# Fitting a nanobody to a DUF3194 protein

How can a binder hold a surface that mixes oily side chains, charges and exposed backbone? Nonpolar groups favor burial, while polar groups need new partners when they lose their water. This site on a DUF3194 domain-containing protein from the TACK group poses both problems, across helix, strand and loop.

Target sequence: METVEDIGLPELTSEQIEELCSVAEEAARKHVLSKVSPKRIESLNISVETEGTKPVTITVDVEVSLSPIMKNFNVEKLADEAVKEAFSSVEKYLRELKCQSEK

Starting nanobody: QVQLVESGGGLVQAGGSLRLACIASGRTANIRVMAWFRQAPGKEREFVAAISSFDDSTYYGESVKGRFTISRDNAKNTVYLQMNRLKPEDTAVYFCAAGNFILGDYSSPEEYPFWGQGTQVTVSS

Folding the sequences together gives this model.
């Protein structure tokens, strides 16, 4: 069976992996702060973990704890949305890398 | 934690069609690729098809290219495998798999951390 690879990007450098993690974290944080005032947030933990350079396994975890005043707010939905925003930004970054590698 | 449940398997005559579905639940926001593999008795698990969330690109094993179509319904976290012009050699247990990797080999089952229980497809002569 012949191999079937993703987008054909070369092995990512450690600098590219660091930038990817930064892009993901910033996007997730921005999303949460766009939906909830900082004064209502008791904690916001965003972790972006990567493993390997080809393949690269990427795990984004967002944990949000809000003031008790926000008792009916759907925190799980907010966290899921933030993870999706993080991956949207990672995908944009990877598309930019793909264009560079194809010249 | 991601859970995958396959459905749509069954018995069909050669030349017929089946549509498999795989529903993902749990922490699905991290999934970057979903795939179908199959395993016939006494054989190794064979890559069938994959779809990437990166750009919705689709990939097919050589033995099914042109007969099978993989597609996705993002609203339902569901991936489908449309199997047309089925042959007796397509008889196997079909497994759904999901991964959170990029720059990987979609045909390598060891790169996928999440698997369904499988659904039996039997194609009679």
């Amino acid at each position: 069976m012949e191999t079937v690879e993703d987008i054909g990007l070369p092995e990512l450098t450690s600098e590219q992996i660091e930038e990817l993690c930064s892009v993901a974290e910033e996007a997730a944080r921005k999303h949460v702060l766009s939906k909830v005032s900082p004064k209502r947030i008791e904690s916001l933990n965003i972790s972006v973990e990567t493993e390997g350079t080809k393949p690269v396994t990427i795990t984004v975890d967002v944990e949000v704890s809000l003031s008790p005043i926000m008792k009916n707010f759907n925190v799980e939905k907010l966290a899921d949305e933030a993870v999706k925003e993080a991956f949207s930004s990672v995908e944009k970054y990877l598309r930019e890398l793909k264009c560079q590698s194809e010249k | 934690q991601v859970q995958l449940v396959e459905s749509g398997g069954g018995l069909v005559q050669a030349g017929g069609s089946l549509r498999l579905a795989c529903i993902a639940s749990g922490r699905t926001a991290n999934i970057r690729v979903m795939a179908w593999f199959r395993q016939a008795p006494g054989k190794e698990r064979e890559f069938v098809a994959a779809i990437s969330s990166f750009d919705d690109s689709t990939y097919y094993g050589e033995s099914v290219k042109g007969r099978f179509t993989i597609s996705r319904d993002n609203a339902k976290n569901t991936v489908y495998l449309q199997m047309n012009r089925l042959k007796p050699e397509d008889t196997a247990v079909y497994f759904c798999a999901a991964g959170n990797f990029i720059l990987g080999d979609y045909s390598s089952p060891e790169e996928y951390p999440f698997w369904g229980q499988g659904t039996q497809v039997t194609v009679s002569s």

Residues are numbered sequentially along each chain, without an antibody numbering scheme. Every structure here is computed, and every outcome is a predicted change in binding rather than a measurement.

The nanobody's binding loops are CDR1, CDR2 and CDR3. At the start, CDR1 and CDR2 touch the target's helix around Phe87 and Glu91, while CDR3 pairs with target backbone at Val56 and Ile58 and reaches the N-terminal loop. At each step, a script makes swaps in the running best, initially this starting design.

## 1. What happens with G104E and Y106F in CDR3?

The variant is far inferior by the score and has no reliable pose. Before the swaps, the binder's Gly104 makes a backbone hydrogen bond with target Asp6, while its Tyr106 pairs with target Val4 and hydrogen-bonds to Asp6. Glutamate may crowd or repel that acidic loop, and phenylalanine lacks tyrosine's hydroxyl. Either could contribute.

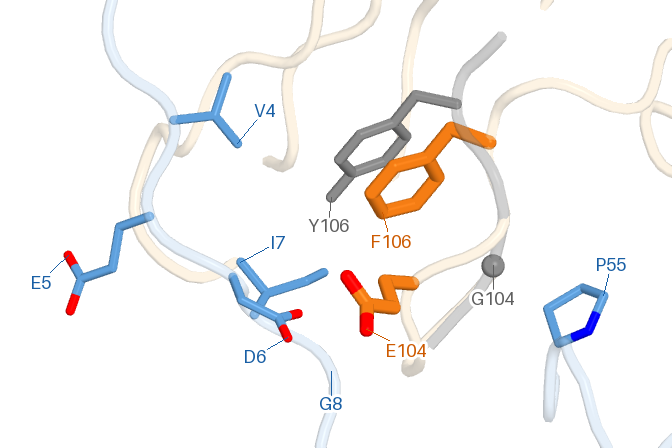
G104E and Y106F near target Val4, Asp6 and Pro55, with old side chains gray, new ones orange and target residues blue. The close-ups each come from a single predicted structure, whose polar contacts are dashed; the text follows the consensus of the predictions, so the two can differ.

## 2. How do S53H in CDR2 and Y106K in CDR3 fare?

By the score, they are inferior. The binder's Ser53 has no stable contact to lose, but Lys106 gives up the ring that rests on target Val4 and Asp6. A positive charge might seem to suit an aspartate, yet the variant cannot be placed with confidence.

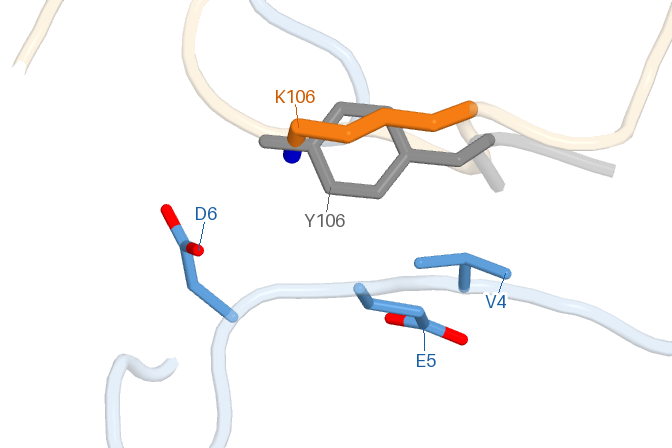
Y106K beside target Val4, Glu5 and Asp6.

## 3. What about Y59F in CDR2 with Y106R in CDR3?

This pair is far inferior by the score, and its pose is uncertain. Both original tyrosines lie against target Val4. Phenylalanine keeps a ring, while arginine trades one for a flexible, charged chain. Tyr106 may be hard to replace, though a second swap always clouds the comparison.

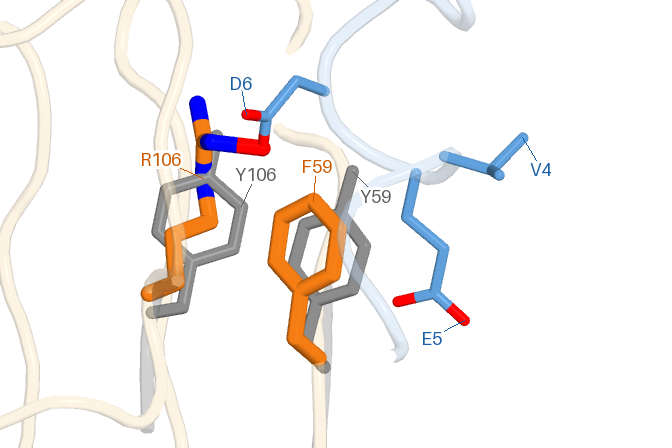
Y106R and Y59F near target Val4, Glu5 and Asp6.

## 4. What comes of F54Y in CDR2 and I102V in CDR3?

The result is inferior by the score. The binder's Phe54 touches target Glu91, and Tyr54 adds Ser88 and Arg95. Val102, a carbon smaller than isoleucine, retains the backbone bond to target Val56 and the packing on Val56, Ile58 and Leu94. The binder's Leu103 also gains target Ile7. These contacts do not explain the decline.

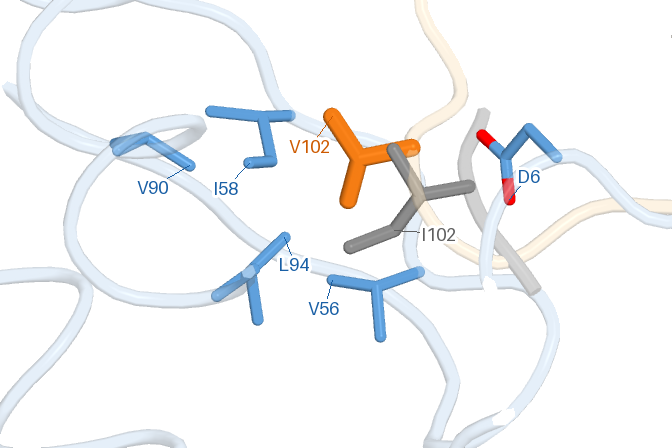
I102V among target Val56, Ile58, Val90 and Leu94.

## 5. Where do R32I in CDR1 and F54I in CDR2 lead?

They give a design that is superior by the score and becomes the running best. The binder's Ile32 rests on target Phe87, as arginine did, and Ile54 touches Phe87 as well as Glu91. Replacing a charge with hydrocarbon beside an aromatic ring plausibly makes burial easier, but neither swap can take the credit alone.

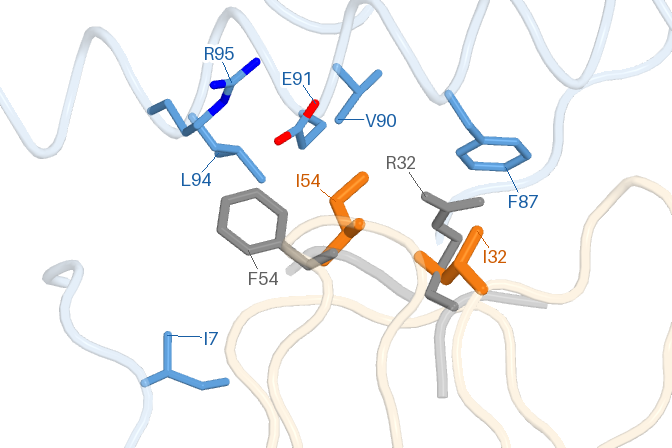
F54I and R32I near target Phe87, Val90 and Glu91.

## 6. How does CDR3 respond to I102K and L103Y?

The score rates this variant far inferior, and no dependable pose emerges. In the running best, Ile102 lies against target Val56, Ile58 and Leu94, and Leu103 against target Ile7, Leu9 and Leu12. Lysine would bring a charge into these oily surroundings, and tyrosine may be too bulky.

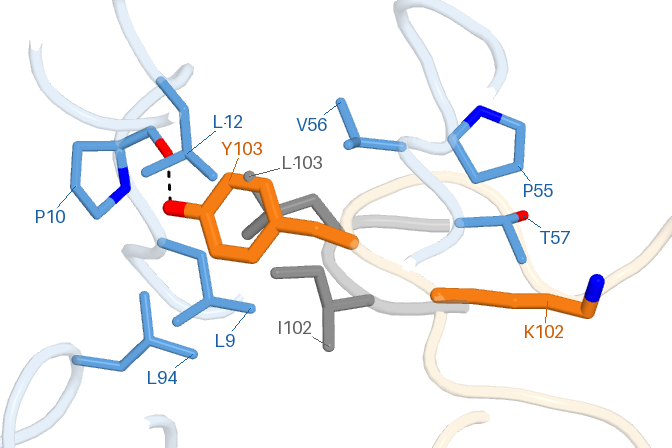
L103Y and I102K near target Leu9, Leu12, Val56 and Leu94.

## 7. What follows from I32K in CDR1 and Y106F in CDR3?

Far inferior by the score, this design also lacks a trustworthy pose. The binder's Tyr106 has no consistent contact in the running best, whereas its Ile32 leans on target Phe87. Lysine's charge may suit that spot poorly. Still, arginine held a pose there, so charge alone is an incomplete explanation.

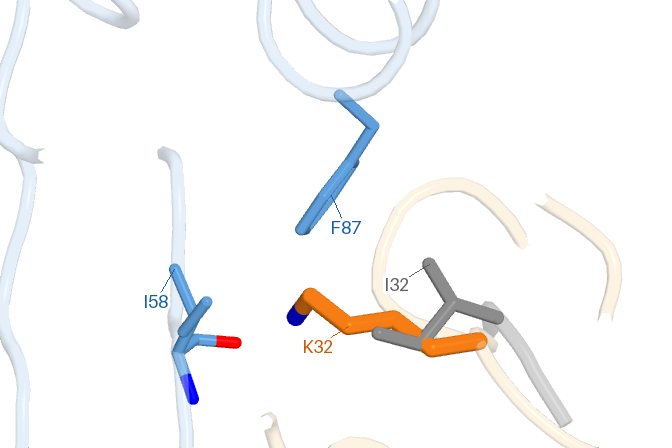
I32K near target Ile58 and Phe87, with the variant laid onto the earlier design's pose.

## 8. What do Y59F in CDR2 and N100I in CDR3 do?

They leave the design far inferior by the score, with its placement unresolved. The binder's Tyr59 touches target Val4, and its Asn100 hydrogen-bonds to Thr59 and the Ile58 backbone in the target's strand. Isoleucine could keep backbone pairing, but its side chain cannot replace the amide's hydrogen bonds, a plausible cost.

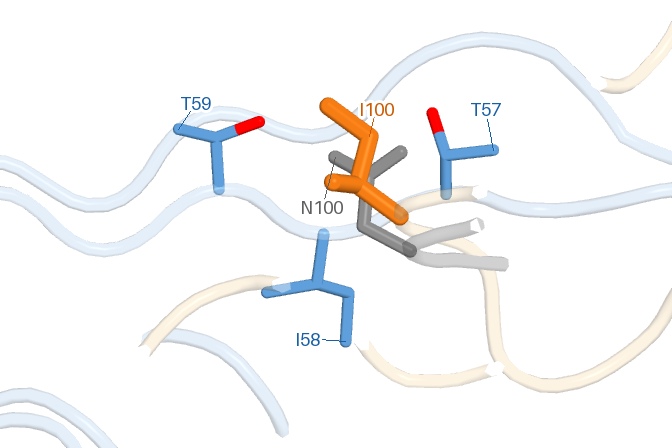
N100I beside target Thr57, Ile58 and Thr59.

## 9. How do S57R in CDR2 and G104I in CDR3 compare?

Against the running best, they are far inferior by the score, and the pose becomes unreliable. The binder's Ser57 has no lasting contact and its Gly104 only grazes target Pro55, so lost contacts explain little. Glycine may allow a tight bend that branched isoleucine cannot adopt.

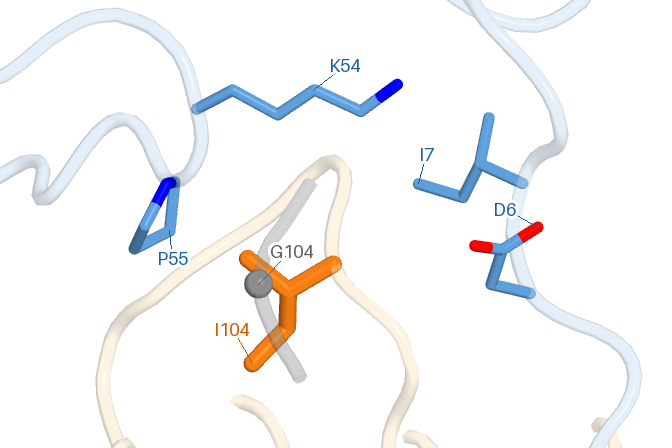
G104I near target Asp6, Ile7, Lys54 and Pro55.

## 10. What is the effect of T58S in CDR2 and I102Q in CDR3?

The outcome is far inferior by the score, without a convincing pose. The binder's Thr58 makes no regular contact, so suspicion falls on position 102. Glutamine is neutral, but its amide needs hydrogen-bond partners that the target's Val56, Ile58 and Leu94 side chains cannot supply.

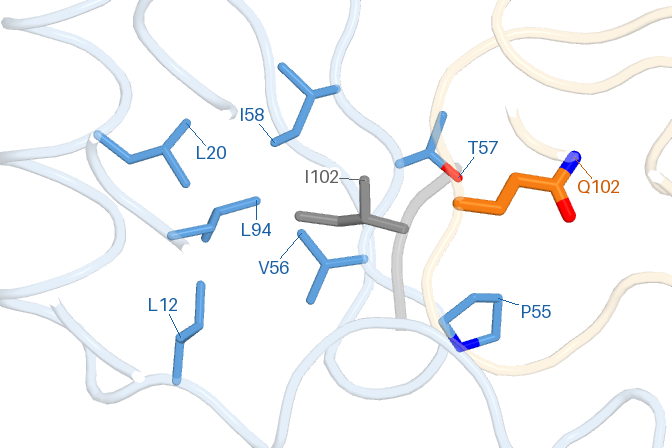
I102Q among target Leu12, Val56, Ile58 and Leu94.

## 11. What happens when CDR2 takes I54F and D55Q?

The design is superior by the score, and both swaps enter the running best. The restored Phe54 touches target Asp6 and Glu91, where isoleucine touched Phe87 and Glu91. Gln55 brushes target Glu91, as aspartate did, and also Arg95. The binder's Ser52 gains a hydrogen bond to target Asp6, and its Tyr59 settles against that residue. Removing a negative charge near Glu91 may help, although the two effects cannot be separated.

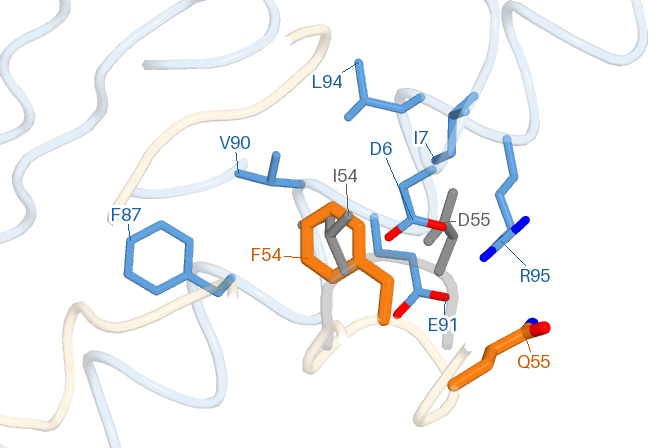
I54F and D55Q near target Asp6, Phe87, Glu91 and Arg95.

## 12. And when CDR3 takes F101I and L103T?

This variant proves superior by the score and becomes the running best. Ile101 keeps phenylalanine's contact with target Pro55. Leu103 lay on target Leu9 and Leu12, whereas Thr103 touches Leu12 and Val56, pairs with the Val56 backbone and hydrogen-bonds to Asp6. Threonine's methyl and hydroxyl seem suited to this mixed surface, though the gain belongs to the pair.

Elsewhere, the binder's Phe54 leaves target Asp6 and gains Val90 and Leu94, and its Gln55 forms a backbone hydrogen bond to target Glu91. The binder's Ser52 loses its bond to Asp6, and its Tyr106 loses contact with target Val4.

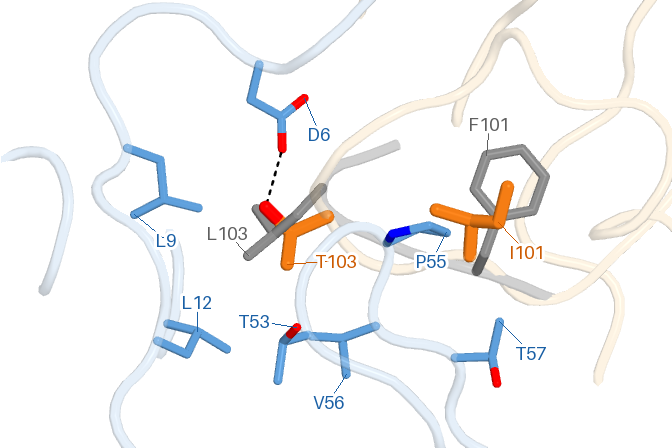
L103T and F101I near target Asp6, Leu12, Pro55 and Val56.

## 13. How do N30H in CDR1 and G104Y in CDR3 turn out?

By the score they are far inferior, and no firm pose is found. The binder's Asn30 touches target Thr59 and Phe87 and hydrogen-bonds to the Val60 backbone, a geometry histidine may not match. Gly104 only skims target Asp6, Lys54 and Pro55, but as with glutamate and isoleucine, the loop may have no room for tyrosine.

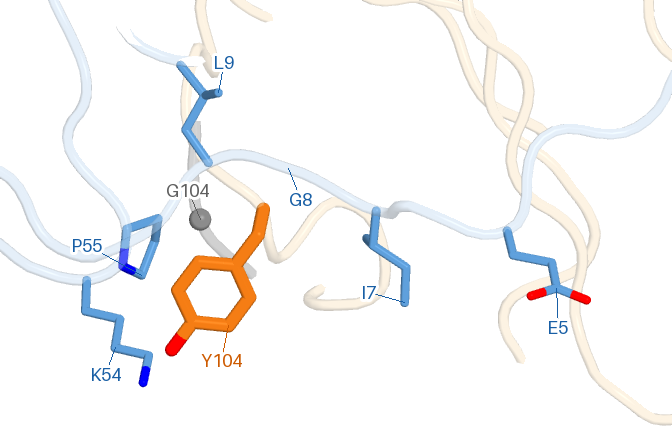
G104Y near target Glu5, Ile7, Lys54 and Pro55.

## 14. What results from F54L in CDR2 and D105L in CDR3?

The pair is far inferior by the score. The binder's Phe54 spans target Phe87, Val90, Glu91 and Leu94, but leucine reaches only Phe87 and Glu91. Position 105 stays marginal, grazing target Val4 and Pro55 instead of Lys54 and Pro55. The binder also loses Gln55's bond to Glu91 and Ile101's contact with Pro55. Reduced coverage of the helix may contribute.

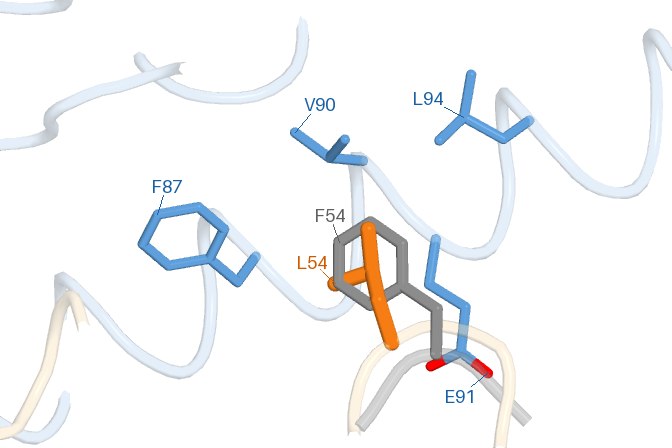
F54L against target Phe87, Val90, Glu91 and Leu94.

## 15. Where do Y59N in CDR2 and T103D in CDR3 leave the design?

They leave it inferior by the score. Asn59 gives up tyrosine's contact with target Asp6. Asp103 keeps the backbone bond with target Val56 but loses threonine's packing and its bond to Asp6, plausibly because two carboxylates repel. The binder's Phe54 also slips off target Phe87.

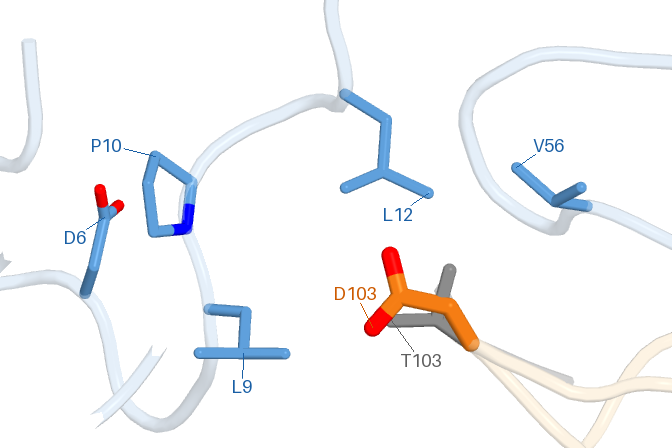
T103D near target Asp6, Leu12 and Val56.

## 16. What about S53D in CDR2 and E111D in CDR3?

The score is essentially level, so the running best stays. Asp53 merely brushes target Glu91, as serine did, and the shorter Asp111 still rests on target Pro55. The binder's Asn30 loses its packing on target Thr59 and its Phe54 leaves target Phe87, with little net effect.

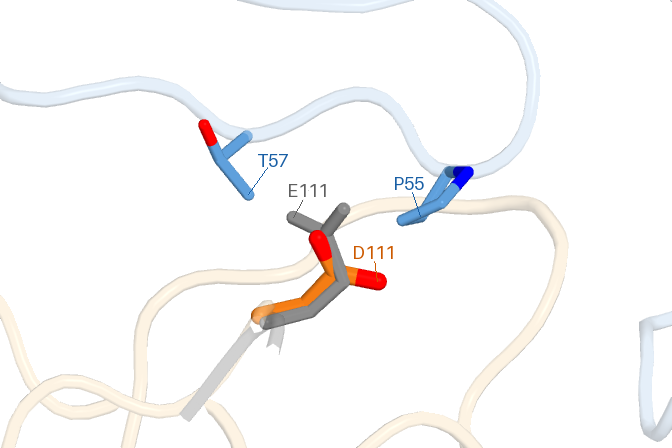
E111D beside target Pro55 and Thr57.

## 17. How do I32W in CDR1 and F54V in CDR2 fare?

Together they are far inferior by the score. Trp32 extends beyond target Phe87 to Val90 and Glu91, while Val54 retains only Glu91 from phenylalanine's contacts. The pose shifts, breaking Ala29's contact with target Asp80 and Gln55's bond to target Glu91. Moving bulk from one loop to another apparently does not reproduce the fit.

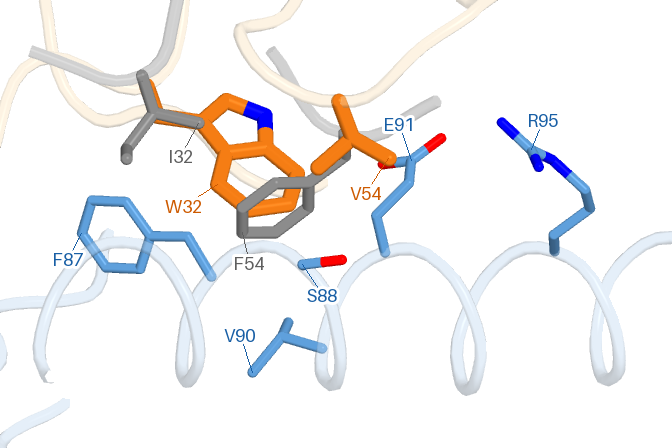
F54V and I32W near target Phe87, Val90 and Glu91, with the old binder laid onto the new pose.

## The resulting design and what the target wants

The overall best comes from step 12. It carries R32I, D55Q, F101I and L103T, with the original Phe54 restored. It is far superior to the start by the score, and its interface is predicted with confidence.

Final sequence: QVQLVESGGGLVQAGGSLRLACIASGRTANIIVMAWFRQAPGKEREFVAAISSFQDSTYYGESVKGRFTISRDNAKNTVYLQMNRLKPEDTAVYFCAAGNIITGDYSSPEEYPFWGQGTQVTVSS

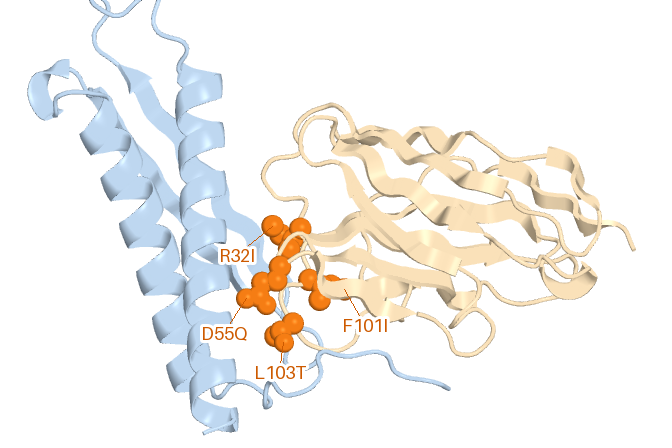
The whole final complex, with the target pale blue, the binder pale orange and side chains that differ from the start as orange spheres.

Because the swaps come in pairs, each positional preference is an inference. On the target's helix, the predictions favor a medium nonpolar side chain at binder position 32 against Phe87, phenylalanine at 54 across Phe87, Val90, Glu91 and Leu94, and neutral glutamine at 55 beside Glu91.

Along the target's strand, they favor keeping the binder's Asn30 and Asn100 for hydrogen bonds, and its Ile102 for backbone pairing and oily contact with Val56, Ile58, Val90 and Leu94. Isoleucine at 101 suffices against target Pro55. Small, polar threonine at 103 links target Asp6 with Leu12 and Val56, while the binder's Tyr59 also rests on Asp6.

The predictions argue against polar or charged side chains at 102, an acid at 103, lysine or tryptophan at 32, shrinking Phe54 in the final design, and replacing Gly104 or Tyr106, even though those two end up with little direct contact.